# Reviewing a nanobody interface with an ArsR family regulator

An exposed phenylalanine, one helical turn from a lysine, marked the site on the target, an ArsR family transcriptional regulator from Gammaproteobacteria. All structures and binding effects described here were computed, not measured.

Target sequence: MIEVQMNKDTATKVFESLSSGIRLDVWRLLVKAGLEGMVAGQLASELDIAPNTLSFHLKAMLHAGLISVEQEGRFLRYRGNIPLMLELIGYLTEECCSGHPEQCLDMRGTANCAPEVLPPLTSCNKEGCSS

Starting nanobody sequence: QVQLVESGGGLVQAGGSLRLSCAASGATFILTIMTWFRQAPGKEREFVAAVLLEEDLTTYLPSVKGRFTISRDNAKNTVYLQMSSLKPEDTAVYYCGGERGRFDDGWEYEEYWGQGTQVTVSS

A model of the two together, with the target as the first chain:
Amino acid sequence: MIEVQMNKDTATKVFESLSSGIRLDVWRLLVKAGLEGMVAGQLASELDIAPNTLSFHLKAMLHAGLISVEQEGRFLRYRGNIPLMLELIGYLTEECCSGHPEQCLDMRGTANCAPEVLPPLTSCNKEGCSS
Amino acid sequence: QVQLVESGGGLVQAGGSLRLSCAASGATFILTIMTWFRQAPGKEREFVAAVLLEEDLTTYLPSVKGRFTISRDNAKNTVYLQMSSLKPEDTAVYYCGGERGRFDDGWEYEEYWGQGTQVTVSS
């Protein structure tokens, strides 16, 4: 997997790709599948949509870098690009609260996600830092 | 077997417009998605726009959205890329791609590419 530096251009490609109900559903299915991913037929069945419609949406997500594909014989297996999404979350929350993320502590407590996916509580962006 | 031929490229001033054409011939019924890509010298090929032929769904690279429009004429088996408000950054060889997409178990994927047409936008 080629690492892509998160920036405004990459972020807008991701948001454009996810601005579709079908593509959001695909993303969430692939996140649930984790490292195993899902073959195209499983995705089409789960979403109850025509295969050609699904292939169009998968193509858009591939070109945005949101997902990857691996050929397994006659089947195509898709996986979500979780590292990219984590980089996007970091990009969106970078320098939160004027560089004082501790001021957002109460808001972090209302988040419905694992602490590991949230930005660090400190303004330190280098190794050796702790909360 | 499908053959794709691009045309309509050329030299244009910034702010100008061009319309690219991609004519398909052969077993065109197998094409389900048509795509435009571009490649500037020294850069990787970049997705520009796509259309799902049976439902007329479209998607665009964000930097061209609002400036470029993909459309088609099924009677002529031709897909167009209408480009407006062109910028020097749009300078590239533009390629038309077509694909037979079937993502249920047990089918084969095929894709076809044209030779490309040069678009040069002067500042």

Numbering runs sequentially along each chain, not by an antibody scheme. Every substitution was in the binder, and each variant was compared with the baseline, the best design up to that point.

## T32Y/V51E

In CDR1, T32 rested against target N52, while V51 in CDR2 grazed target F56. T32Y/V51E probably impaired binding and was dropped. Y32 and E51 made much the same contacts as their predecessors, leaving the decline unexplained.

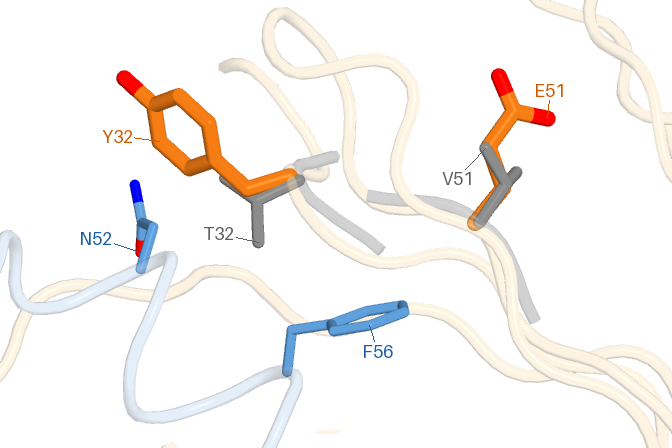
T32Y/V51E is shown with old side chains in gray, new ones in orange, and target N52 and F56 in blue. Each close-up shows one of several predicted models, with close polar atoms joined by dashes; a bond that most other predictions lack is treated as absent in the text.

## E99L/G106S

In CDR3, E99 formed a salt bridge with target K59, and G106 brushed target R74 and F75. E99L/G106S was predicted to be a far weaker binder and was discarded. No reliable pose emerged. Leucine cannot pair with the lysine's charge, a plausible cause, although G106S may have contributed.

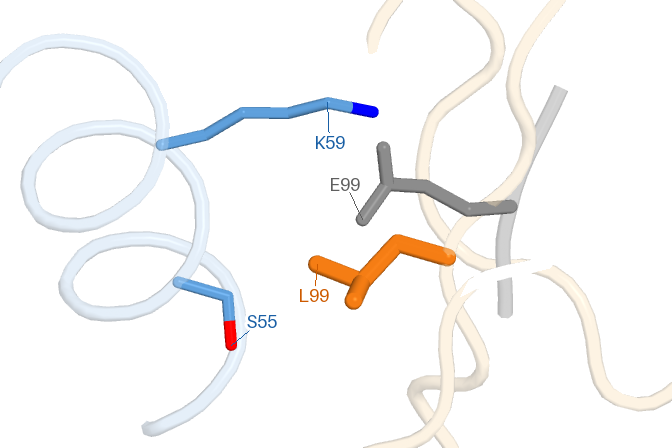
E99L is shown with target S55 and K59.

## I33N/L57Q

I33 in CDR1 lay against target S55, F56 and K59, and L57 in CDR2 also met F56. Predicted affinity declined steeply with I33N/L57Q, so the baseline stood. The binder could not be placed with confidence. The two polar amides presumably made a poor cover for the aromatic ring.

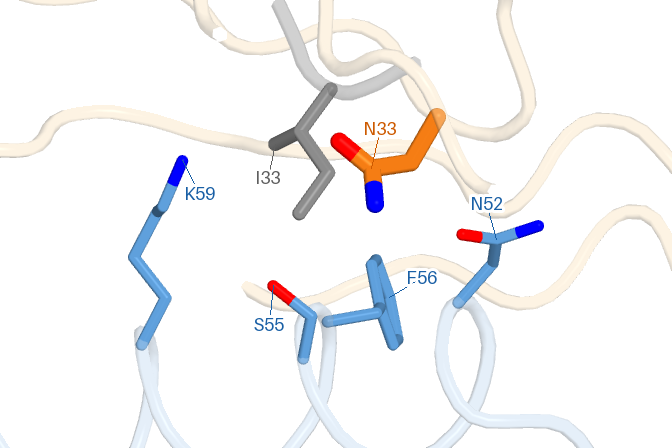
I33N is shown with target N52, S55, F56 and K59.

## L52A/E55D

In CDR2, L52 contacted target N52 and F56, and E55 hydrogen-bonded to target T53. With L52A/E55D introduced, computed affinity fell sharply, and the pair was rejected. The bound geometry was uncertain, but either shortened side chain may have fallen short of its partners.

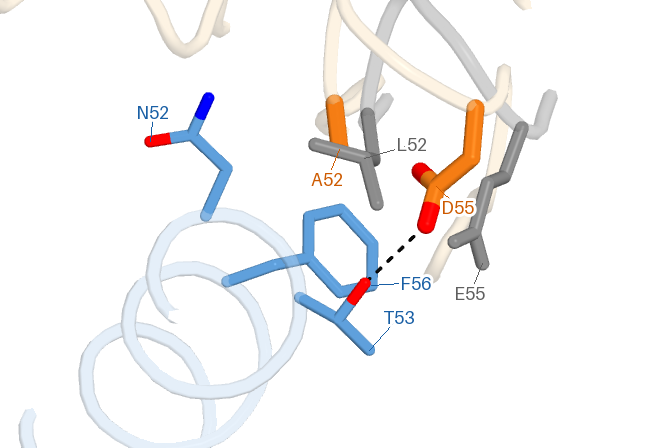
L52A/E55D is shown with target N52, T53 and F56.

## E99D

Binder E99 both leaned on target K59 and paired with its charge. E99D improved predicted binding and entered the baseline. D99 kept the salt bridge without the packing. The shorter acid may have held the lysine with less loss of flexibility, though the contacts alone did not explain the gain.

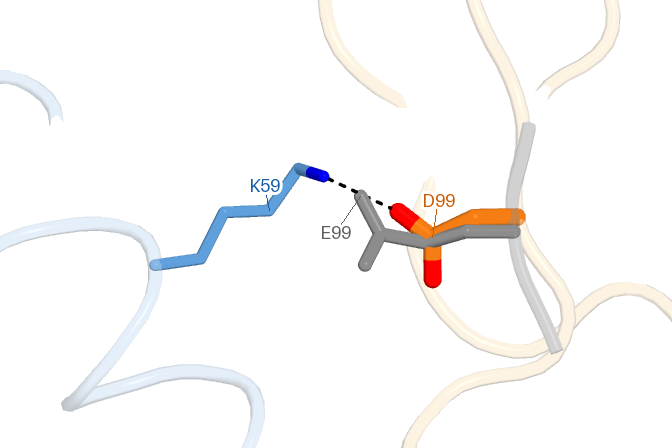
E99D is shown with target K59.

## G101I

G101 in CDR3 made only glancing contact with target N52 and S55. The modelled consequence of G101I was that binding held, and the baseline stayed. I101 settled against target S55 and binder T35 against target K59, while binder K65 lost its packing with target E16. These changes may have cancelled out.

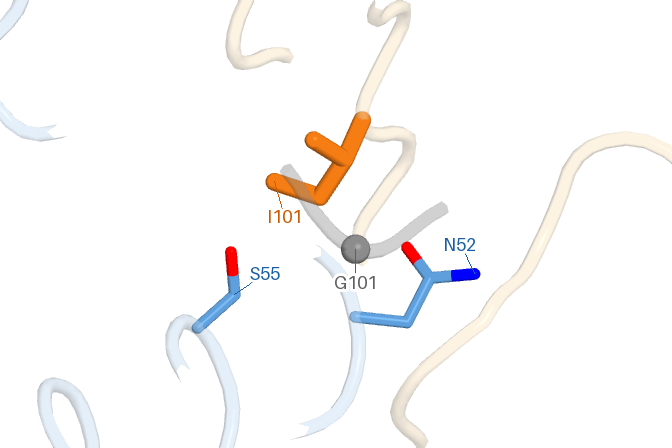
G101I is shown with target N52 and S55.

## L57F/D99S

Binder L57 sat against target F56, and D99 held the salt bridge to target K59. L57F/D99S probably impaired binding severely and was not kept. F57 touched target F56 and H57, and binder F103 reached target G41, but S99 scarcely met K59. Loss of the charge pair seemed the likelier cause, consistent with E99L/G106S, although neither variant isolated it.

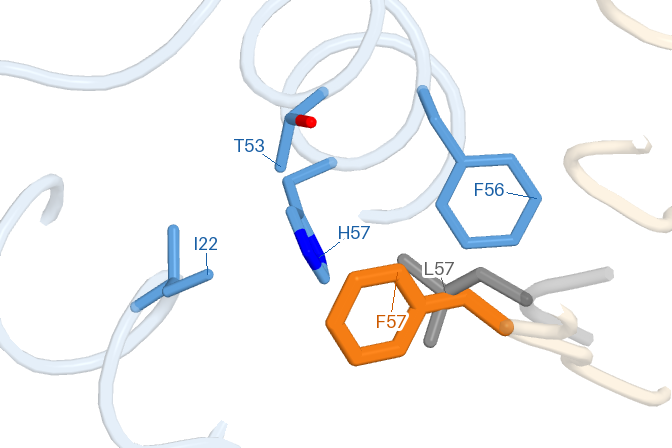
L57F is shown with target I22, T53, F56 and H57.

## D105E/Y109I

In CDR3, D105 had no persistent target contact, and Y109 skimmed target K59. D105E/Y109I was predicted to be about as effective a binder as the baseline, which remained. Binder E105 and G106 formed backbone hydrogen bonds with the backbone of target R74. I109 contacted target K59 and L62, its backbone hydrogen-bonding to K59. Losing the salt bridge from binder E111 to K59 may have offset these gains.

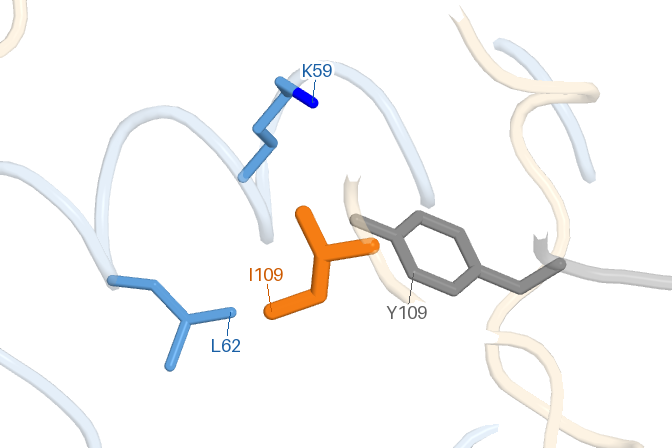
Y109I is shown with target K59 and L62, the old binder overlaid on the new pose.

## T32S/E108L

Binder T32 touched target N52, while E108 in CDR3 had no stable partner. Predicted affinity for T32S/E108L showed no real departure from the baseline, and the pair was set aside. S32 hydrogen-bonded to N52, L108 met target V69 and L76, and binder F103 met target G41. Binder E110 replaced E111 in pairing with target K59. The added contacts brought no evident benefit.

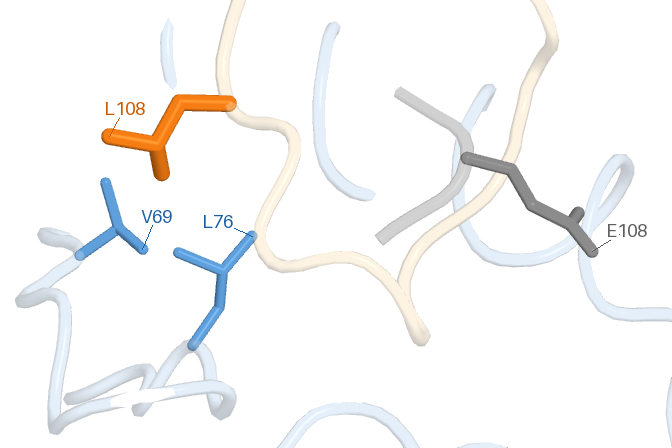
E108L is shown with target V69 and L76, the old binder overlaid on the new pose.

## D105E

Binder D105 lacked a lasting contact with the target. With D105E introduced alone, computed affinity held steady, and aspartate was retained. E105 only brushed target R74 and F75, although binder G106 gained a backbone hydrogen bond with R74. The longer acid apparently added little at this edge.

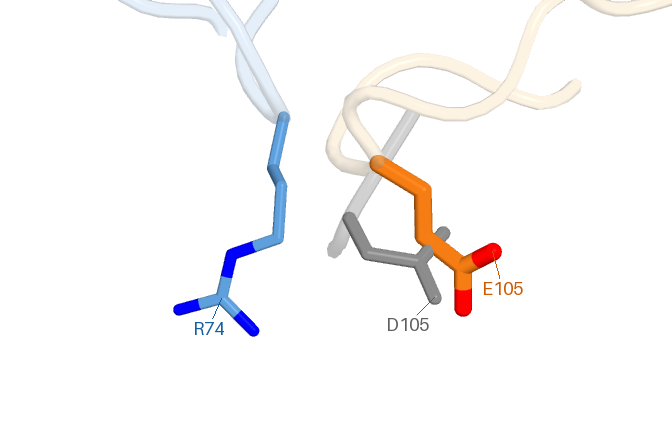
D105E is shown with target R74.

## E55N

Binder E55 made a hydrogen bond to target T53. E55N had essentially no effect on predicted binding and was not adopted. N55 hardly reached T53, suggesting that the bond was dispensable and that L52A had been the more damaging half of L52A/E55D.

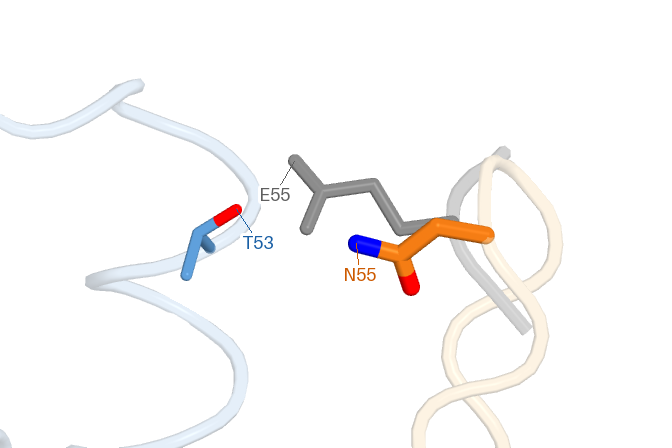
E55N is shown with target T53.

## G101I/E108L

Binder G101 lightly touched target N52 and S55, and E108 had no regular partner. For G101I/E108L, the modelled consequence was better binding, and both joined the baseline. I101 met target S55, L108 lay against target R74 and L76, and binder W107 gained contacts with target A40, G41 and A44. Neither G101I alone nor E108L alongside T32S had helped, so the two may have cooperated to reseat CDR3.

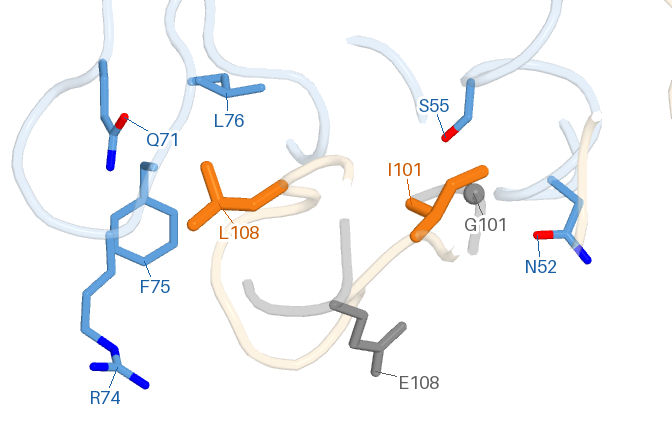
G101I/E108L is shown with target N52, S55, Q71, R74, F75 and L76, the old binder overlaid on the new pose.

## T59P/G106I

T59 in CDR2 rested on target F56, while G106 grazed target R74, F75 and L76. T59P/G106I probably impaired binding greatly and was discarded. No dependable complex was obtained. Proline may have disturbed the binder strand beside F56, or isoleucine may have crowded a CDR3 turn that needed glycine.

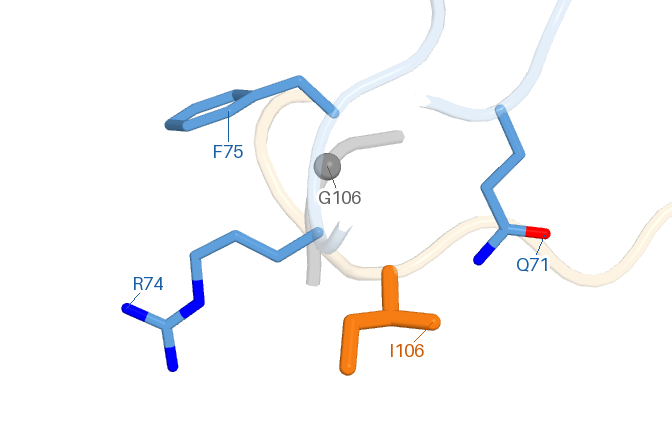
G106I is shown with target Q71, R74 and F75.

## T35I/I101D

T35 in CDR1 just reached target K59, and I101 lay against target S55. T35I/I101D was predicted to be a much weaker binder and was rejected. I35 only brushed target H63, as D101 did S55. Binder T32 and F103 lost their packing with target N52, F103 shifted to target A40 and G41, and binder W107 left A40. The new charge may have displaced CDR3, but T35I could have shared the blame.

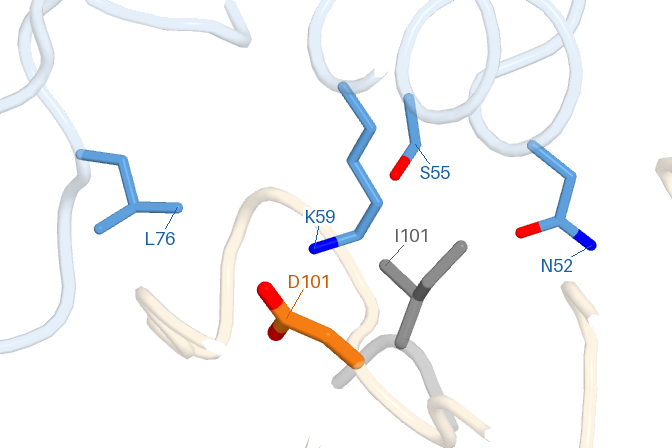
I101D is shown with target N52, S55, K59 and L76.

## L52Y/E54D

In CDR2, L52 contacted target N52 and F56, and E54 hydrogen-bonded to N52. Predicted affinity for L52Y/E54D showed a large decline, so the baseline stood. The pose was too uncertain to read. Both alanine and tyrosine at position 52 had now accompanied heavy losses, suggesting a leucine-sized space, though neither was tested alone.

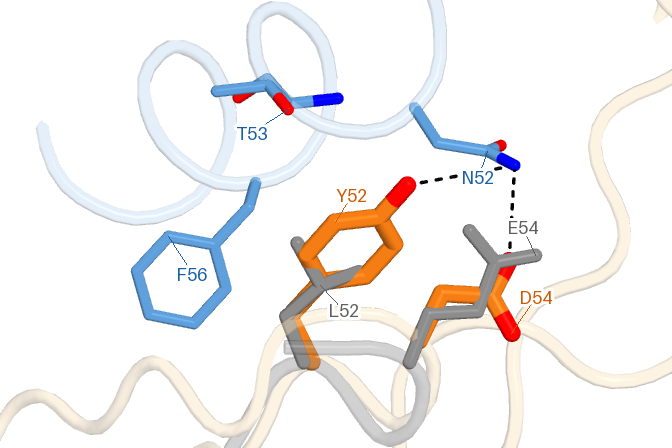
L52Y/E54D is shown with target N52, T53 and F56.

## D56G/Y109I

D56 in CDR2 had no consistent target contact. Binder Y109 touched target S55, K59 and L76 and hydrogen-bonded to the S55 backbone. With D56G/Y109I introduced, computed affinity rose, and both were carried forward. G56 remained unengaged, and I109 kept only L76. Binder L108 gained target Q71 and F75, while I101 lost its packing with S55. Removing the bulky ring may have let CDR3 settle, or glycine may have relaxed the CDR2 turn.

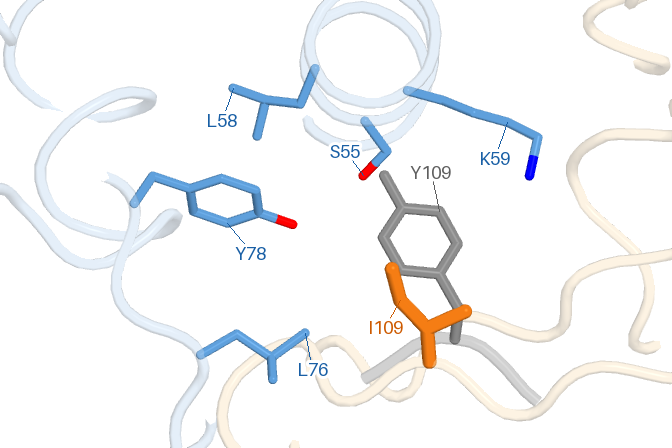
Y109I is shown with target S55, L58, K59, L76 and Y78.

## I33Y/F103Y

Binder I33 lay across target S55, F56 and K59, and F103 in CDR3 across target P51, N52 and S55. I33Y/F103Y had no appreciable effect on predicted binding and was left out. Y33 kept the same partners, while Y103 hydrogen-bonded to N52, S55 and the backbone of P51 and N52. Binder I101 regained S55 and E111 paired with K59, but T35 lost its packing there. The cost of stripping water from the new polar groups may have balanced the added bonds.

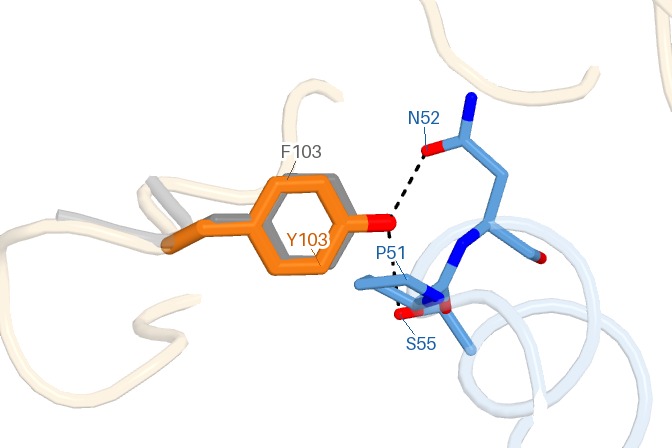
F103Y is shown with target P51, N52 and S55.

## D56G/D99 and the CDR3 substitutions in the final design

The best design carried D56G/E99D/G101I/E108L/Y109I. It was predicted to bind far better than the starting nanobody, with a confidently modelled interface.

Final sequence: QVQLVESGGGLVQAGGSLRLSCAASGATFILTIMTWFRQAPGKEREFVAAVLLEEGLTTYLPSVKGRFTISRDNAKNTVYLQMSSLKPEDTAVYYCGGDRIRFDDGWLIEEYWGQGTQVTVSS

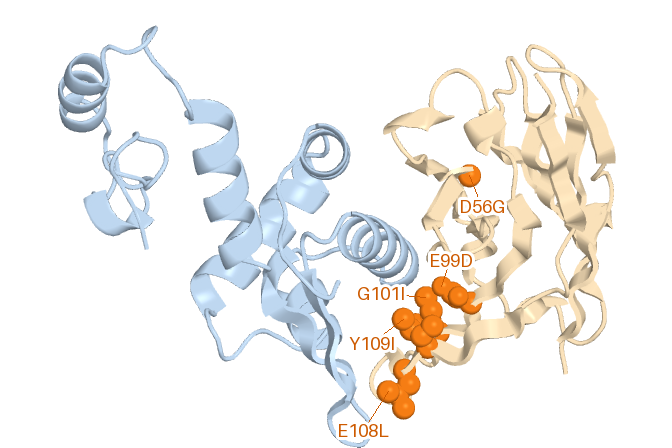
The final complex is shown with the target in pale blue, the binder in pale orange, and the substituted side chains as orange spheres.

The predictions favored a nonpolar cover for target F56, built from binder I33, L52 and L57 with T59 alongside. They also favored an acid at binder position 99 facing target K59, preferably aspartate. In CDR3, they favored isoleucine at 101 together with leucine at 108, with L108 and I109 gathered around target L76 and the aromatic F103 and W107 near target P51. Binder framework residues F37 and F47 met target H63, and K65 paired with target E16, but none was varied.

Binder position 55 tolerated asparagine, 105 glutamate, and 33 and 103 a pair of tyrosines, though extra hydrogen bonds did not by themselves raise predicted affinity. The predictions argued against a neutral residue at 99, polar amides at 33 and 57, resizing L52, and the pairs T32Y/V51E, T59P/G106I and T35I/I101D. Each of these warnings came from a double substitution, so blame on any one position remained an inference.